Mutating a minibinder against a MoaD/ThiS family protein

The target was a MoaD/ThiS family protein from a Thorarchaeota archaeon: MKITIRFRGPIAREIENGTLEMELDDGLTIHELFANMLEHDSYLQNVWRDPTEIDRDSMILHNEVDIGITGGLKTILKDGDILMLLPLVHGG

The starting design was a 66-residue minibinder: DRDREAALGLFRLLLRLAQNGDVEEWRKEFERVAKEHGMSDDIFERYAKKFSRAAEYWKRQEEANQ

The site centred on target strands carrying hydrophobic M59, L61, M84 and L86, bordered by acidic D55, E64 and D66 and a loop beginning at L88. The binder met this surface with helices 1 and 3. All structures and outcomes here came from computation, and none was measured.

Round 1 made L15Q in helix 1 and Y57N in helix 3, whose original residues touched target R8 and V89, respectively. This variant's predicted binding was on par with that of the start, which remained the running best. Both polar replacements kept those partners, which may be why they were tolerated.

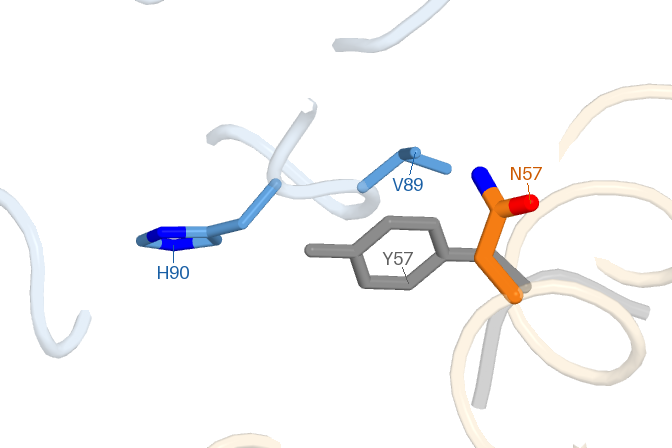
Y57N beside target V89 and H90, with the old side chain gray, the new one orange and target residues blue. Here and below, any dashes link polar atoms that lie close in one sampled model; the text follows the consensus of the predictions, so the two can differ.

Round 2 combined L14F and I43T. In helix 1, L14 lay against target M59 and L88, and in helix 3, I43 met target G68 and I69. The pair was neutral for predicted affinity and was not kept. Phenylalanine retained the leucine's partners while threonine only grazed the target, suggesting that the isoleucine's packing was dispensable.

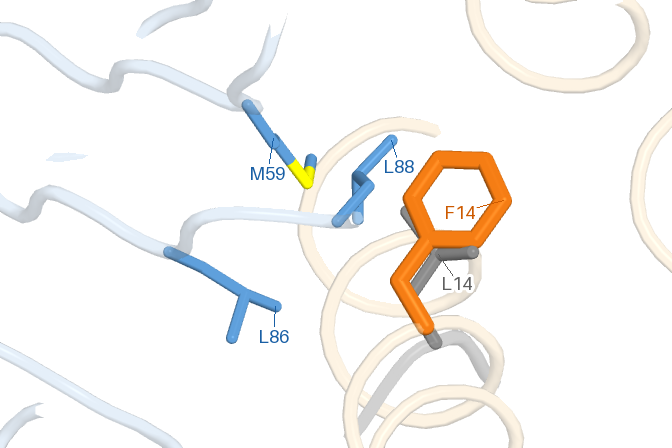
L14F with target M59, L86 and L88.

Round 3 paired I43T with R46M, replacing a helix 3 arginine that formed salt bridges to target D55 and D66 and touched G68. The prediction flagged an affinity loss, and the variant could not be placed reliably. Since I43T had been tolerated alongside L14F, the missing positive charge was the likelier cause.

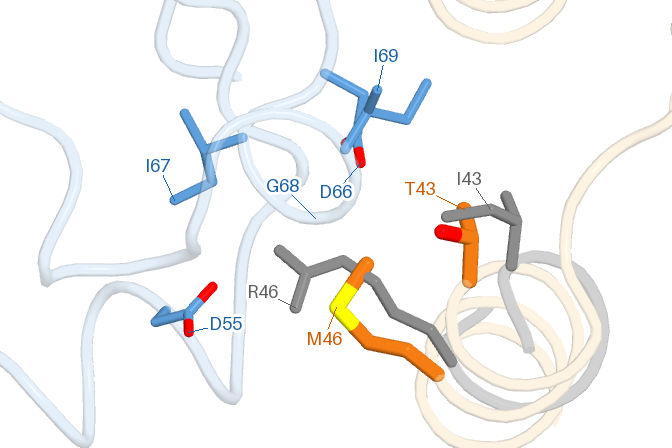
R46M and I43T with target D55, D66, G68 and I69.

Round 4 evaluated A7S and Y47F. In helix 1, A7 only brushed target M59 and D66, while Y47 in helix 3 rested against both and hydrogen-bonded to D66. This binder was predicted to bind far more strongly and became the running best. The serine contacted target V65 and D66 and hydrogen-bonded to the D66 backbone, and the phenylalanine kept the tyrosine's packing. Binder F51 and W58 also picked up target L88 and H90, respectively. A small hydroxyl may have suited the exposed backbone, and a plain ring the methionine, but neither mutation was tested alone.

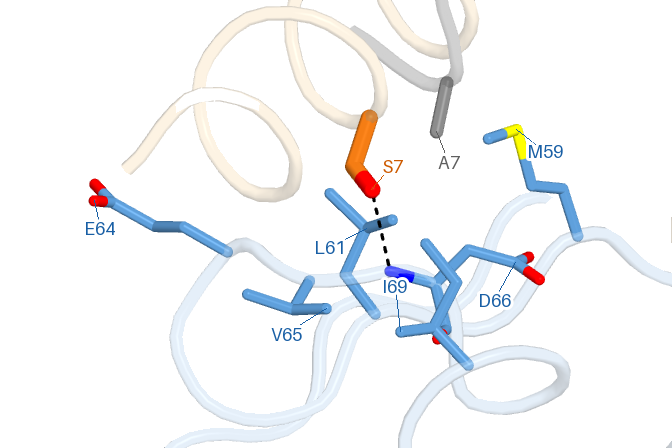
A7S with target M59, V65, D66 and their neighbours.

Round 5 made D1S, at an N-terminus with no lasting target contact, and A18M, where a helix 1 alanine just reached target L88 and H90. The variant's modelled binding was stronger, so both mutations joined the running best. M18 settled against target L86 and L88, and binder F11 gained L85, although binder L14 eased off L88. The longer, flexible side chain plausibly covered hydrophobic surface that alanine could not, though D1S may have contributed.

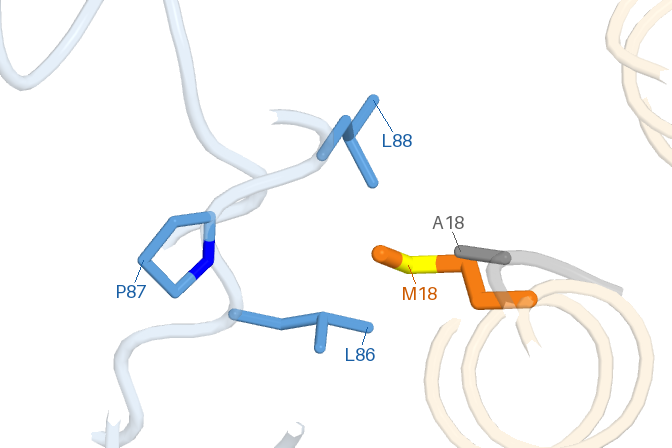
A18M with target L86, P87 and L88.

Round 6 tried L8K and W26F. L8 in helix 1 leaned on target E64, and W26 in helix 2 skimmed target L88. The substitutions reduced predicted affinity and were dropped. Lysine hardly reached the glutamate despite its opposite charge, and F26 made no sustained contact. Binder F51 also lost target L88, so shrinking the tryptophan may have shifted the helices.

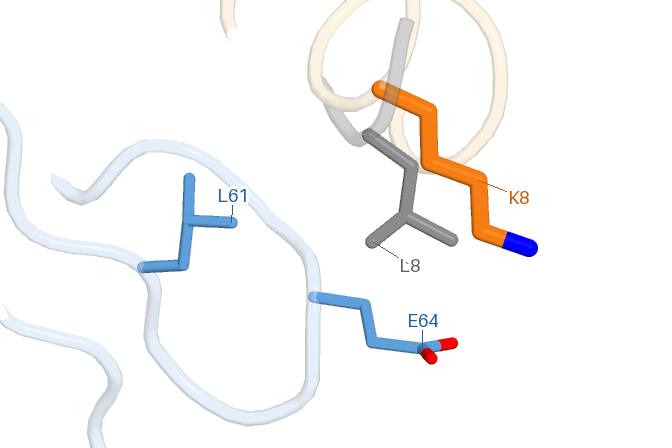
L8K with target L61 and E64.

Round 7 made S7T and Q61L. S7 held the hydrogen bond to the target D66 backbone, while Q61 in helix 3 had no regular partner. The prediction flagged a large affinity loss, leaving the running best unchanged. Threonine touched target L61 and D66 without that bond, and the new leucine made no steady contact. The extra methyl group probably kept the hydroxyl from lining up.

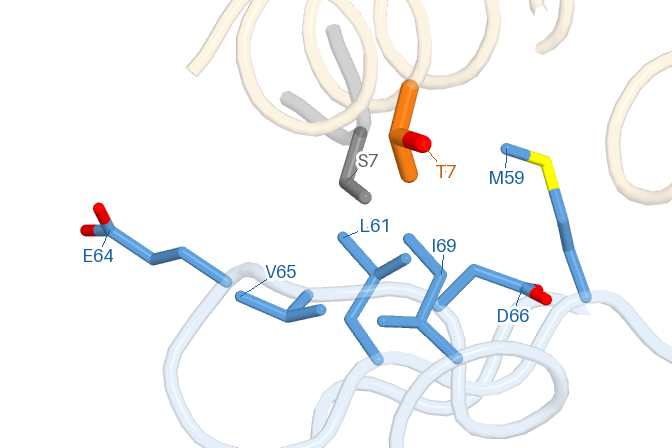
S7T with target L61, V65, D66 and their neighbours.

Round 8 evaluated R4L and F51Y. R4 in helix 1 formed a salt bridge with target E64, and F51 in helix 3 sat against target L88. This binder was expected to bind far more weakly and was discarded. Leucine touched target E64 and V65 but could not pair charges, and tyrosine lost hold of L88. Either loss could have mattered.

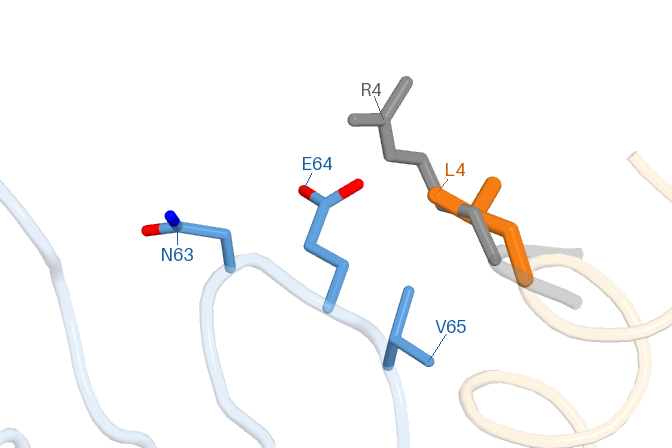
R4L with target N63, E64 and V65.

Round 9 combined R46V and F47L. At this stage R46 paired with target D55 and touched G68, while F47 covered target M59 and D66. Computed binding was far weaker than that of the running best, which stayed. Leucine kept the ring's partners, but valine made no lasting contact. As in round 3, removing a charge beside the target's aspartates was a likely cost.

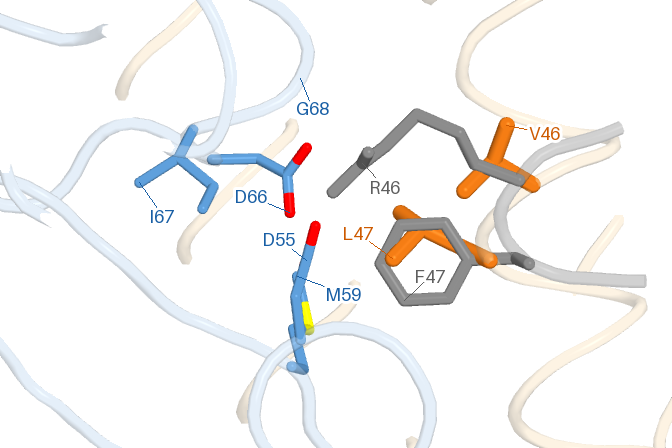
F47L and R46V with target D55, M59, D66 and G68.

Round 10 made F11W and K50I. F11 in helix 1 nestled among target R8, M59, L61, M84, L85 and L86. K50 in helix 3 formed a salt bridge to target D55 and hydrogen bonds to the D55 and S58 backbone. The substitutions sharply reduced predicted affinity and were not kept. Tryptophan reached the same residues as phenylalanine, whereas isoleucine traded the whole polar network for contact with target L88. That pointed to K50I, without clearing the bulkier ring.

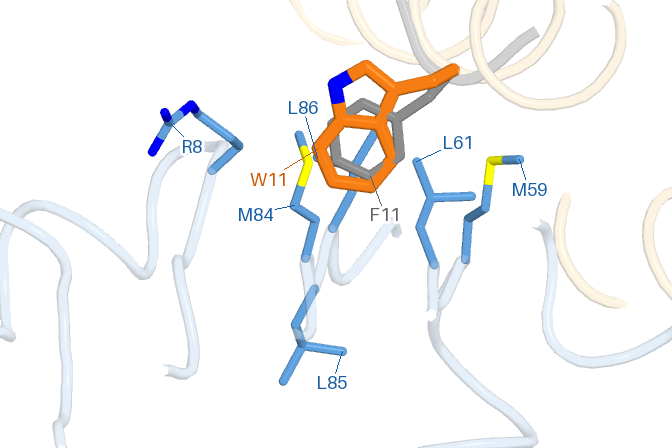
F11W with target R8, M59, L61 and M84 to L86.

Round 11 tried L8A and F11L, changing the residues that met target E64 and the hydrophobic strands. A large predicted affinity loss was flagged, and both were dropped. Alanine lost the glutamate, L11 kept only target M59 and M84, and binder S7 lost its packing against target D66. The smaller side chains apparently left the centre of the site underfilled.

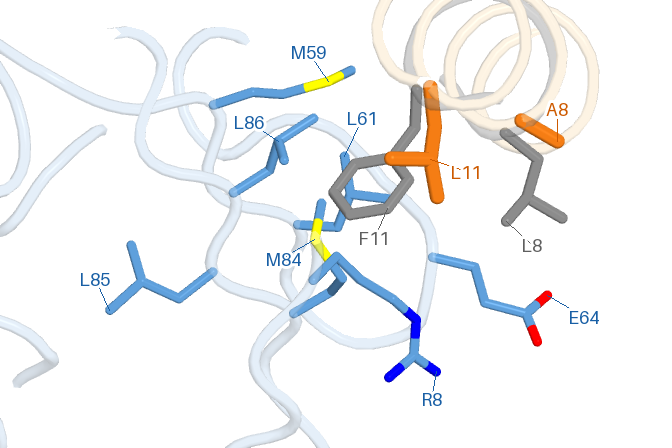
F11L and L8A with target R8, M59, E64, M84 and their neighbours.

Round 12 evaluated F11L with L14A, at a leucine by then only lightly touching target M59, L86 and L88. This binder was predicted to bind more weakly and was set aside. L11 reached target M59, M84 and L86 but missed R8, L61 and L85, again suggesting that leucine could not span the patch as a flat ring did.

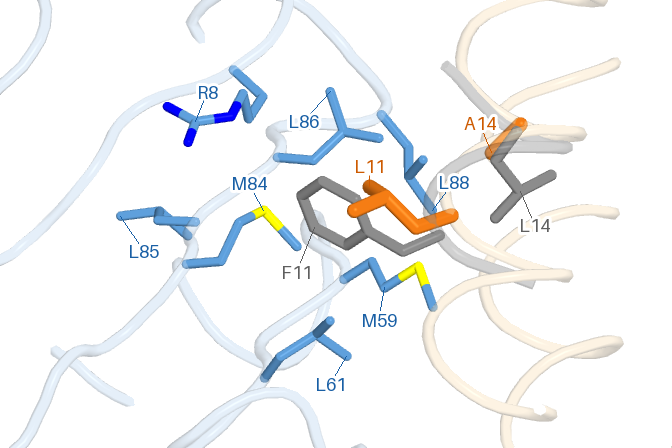
F11L and L14A with target M59, M84, L86, L88 and their neighbours.

Round 13 made F47Q and K50A, replacing the ring over target M59 and D66 and the lysine bonded to D55 and S58. The variant's predicted binding was far weaker, and it was dropped. No dependable bound structure emerged, so I could only infer that losing hydrophobic packing and polar bonds together unseated helix 3.

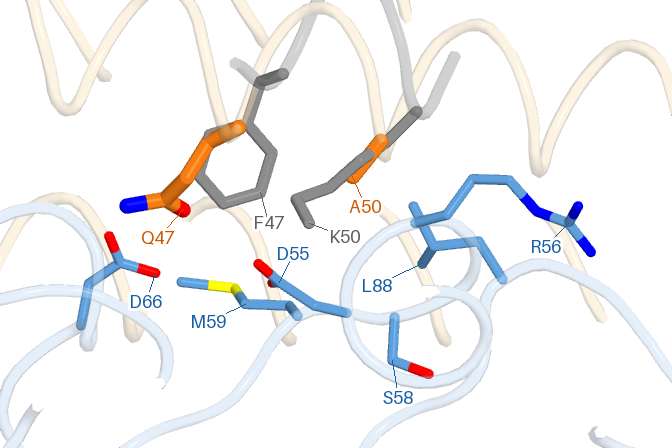
K50A and F47Q laid onto the earlier design's pose, with target D55, S58, M59 and D66.

Round 14 introduced A54P and Y57R in helix 3. A54 touched target L88, while Y57 lay along target V89 and H90 and hydrogen-bonded to the H90 backbone. The substitutions greatly reduced modelled affinity and were rejected. Neither new residue held a steady contact. Proline probably distorted the helix, since it cannot donate a backbone hydrogen bond, though losing the tyrosine may also have counted.

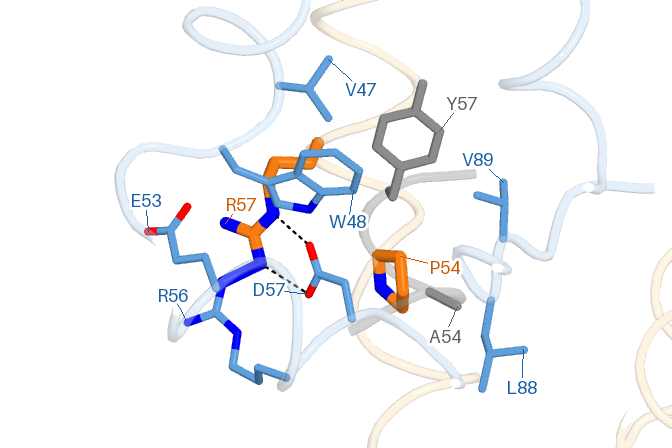
Y57R and A54P, with the old binder laid onto the new pose, near target R56, D57, L88 and V89.

Round 15 combined K50S and R53L. K50 engaged target D55 and S58, and R53, one turn along, paired with target D57 while lying against the like-charged target R56. The prediction flagged a large affinity loss, so the running best stood. The variant's placement was uncertain, but any relief of repulsion was presumably outweighed by the lost salt bridges.

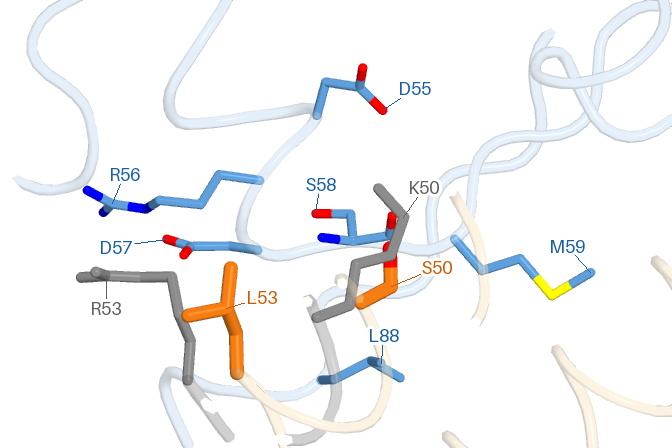
K50S and R53L laid onto the earlier design's pose, with target D55, R56, D57 and S58.

Round 16 evaluated K50R and F51Y, at the lysine facing target D55 and S58 and the ring on target L88. This binder was computed to bind far more weakly and was not adopted. Arginine kept the salt bridge and the S58 backbone bond but lost the D55 backbone bond, and tyrosine again left L88. Both F51Y variants fared badly, so the hydroxyl was suspect and the arginine's share remained unclear.

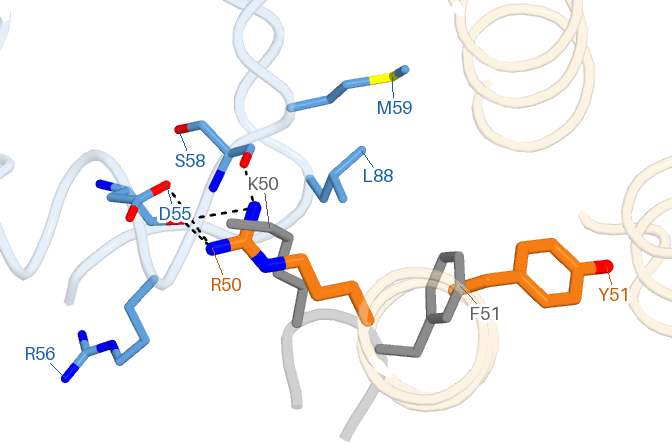
K50R and F51Y with target D55, S58 and L88.

Round 17 paired L15F with K50S. L15 rested on target R8 and L86, and K50 bonded to target D55 and S58. Predicted binding was far weaker than that of the running best, and neither mutation was kept. No reliable pose was available to explain it, but serine was probably too short, as well as uncharged, to stand in for lysine.

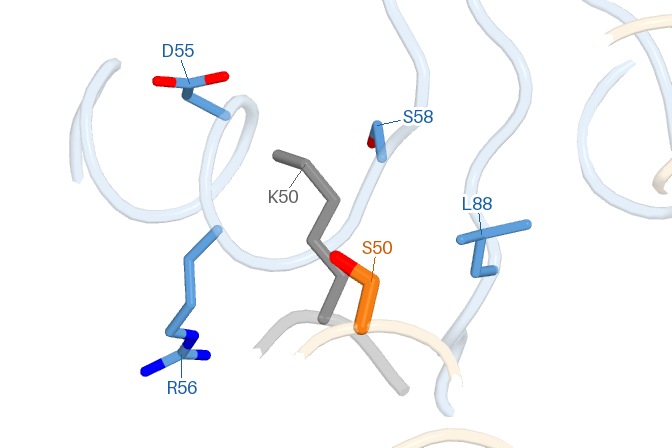
K50S with target D55, R56, S58 and L88.

The best design overall came from round 5, carried D1S, A7S, A18M and Y47F, and was predicted to bind far more strongly than the start: SRDREASLGLFRLLLRLMQNGDVEEWRKEFERVAKEHGMSDDIFERFAKKFSRAAEYWKRQEEANQ

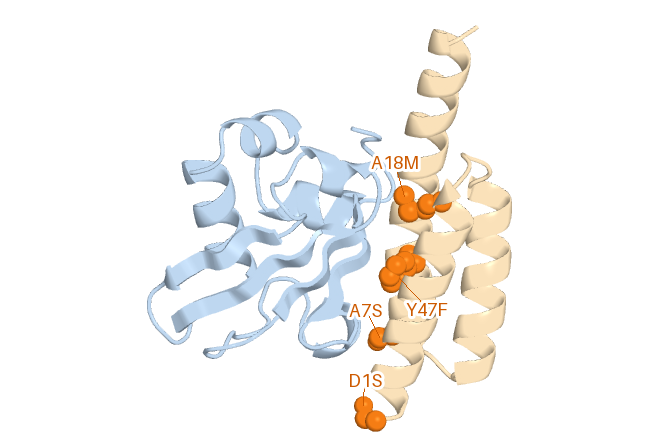
The final complex, with the target pale blue, the binder pale orange and side chains that differ from the start as orange spheres.

Taken together, the predictions favored a hydrophobic centre with well-fitted polar contacts around it. In the centre, that meant binder F11 across the target strands, F47 on target M59, M18 reaching target L86 and L88, and F51 and a small A54 against L88. Around it, they favored serine at binder position 7 for the target D66 backbone, lysine at 50 for target D55 and S58, and arginines at 4, 46 and 53 facing target E64, D55 and D57, respectively. Binder positions 14, 15, 43 and 57 tolerated some change, at least in the starting design.

Because the mutations came in pairs, individual assignments remained inferences. With that caveat, the predictions argued against replacing K50, shrinking F11, branching position 7, adding a hydroxyl at 51, putting proline in helix 3, or removing the positive charges that met the target's acidic rim.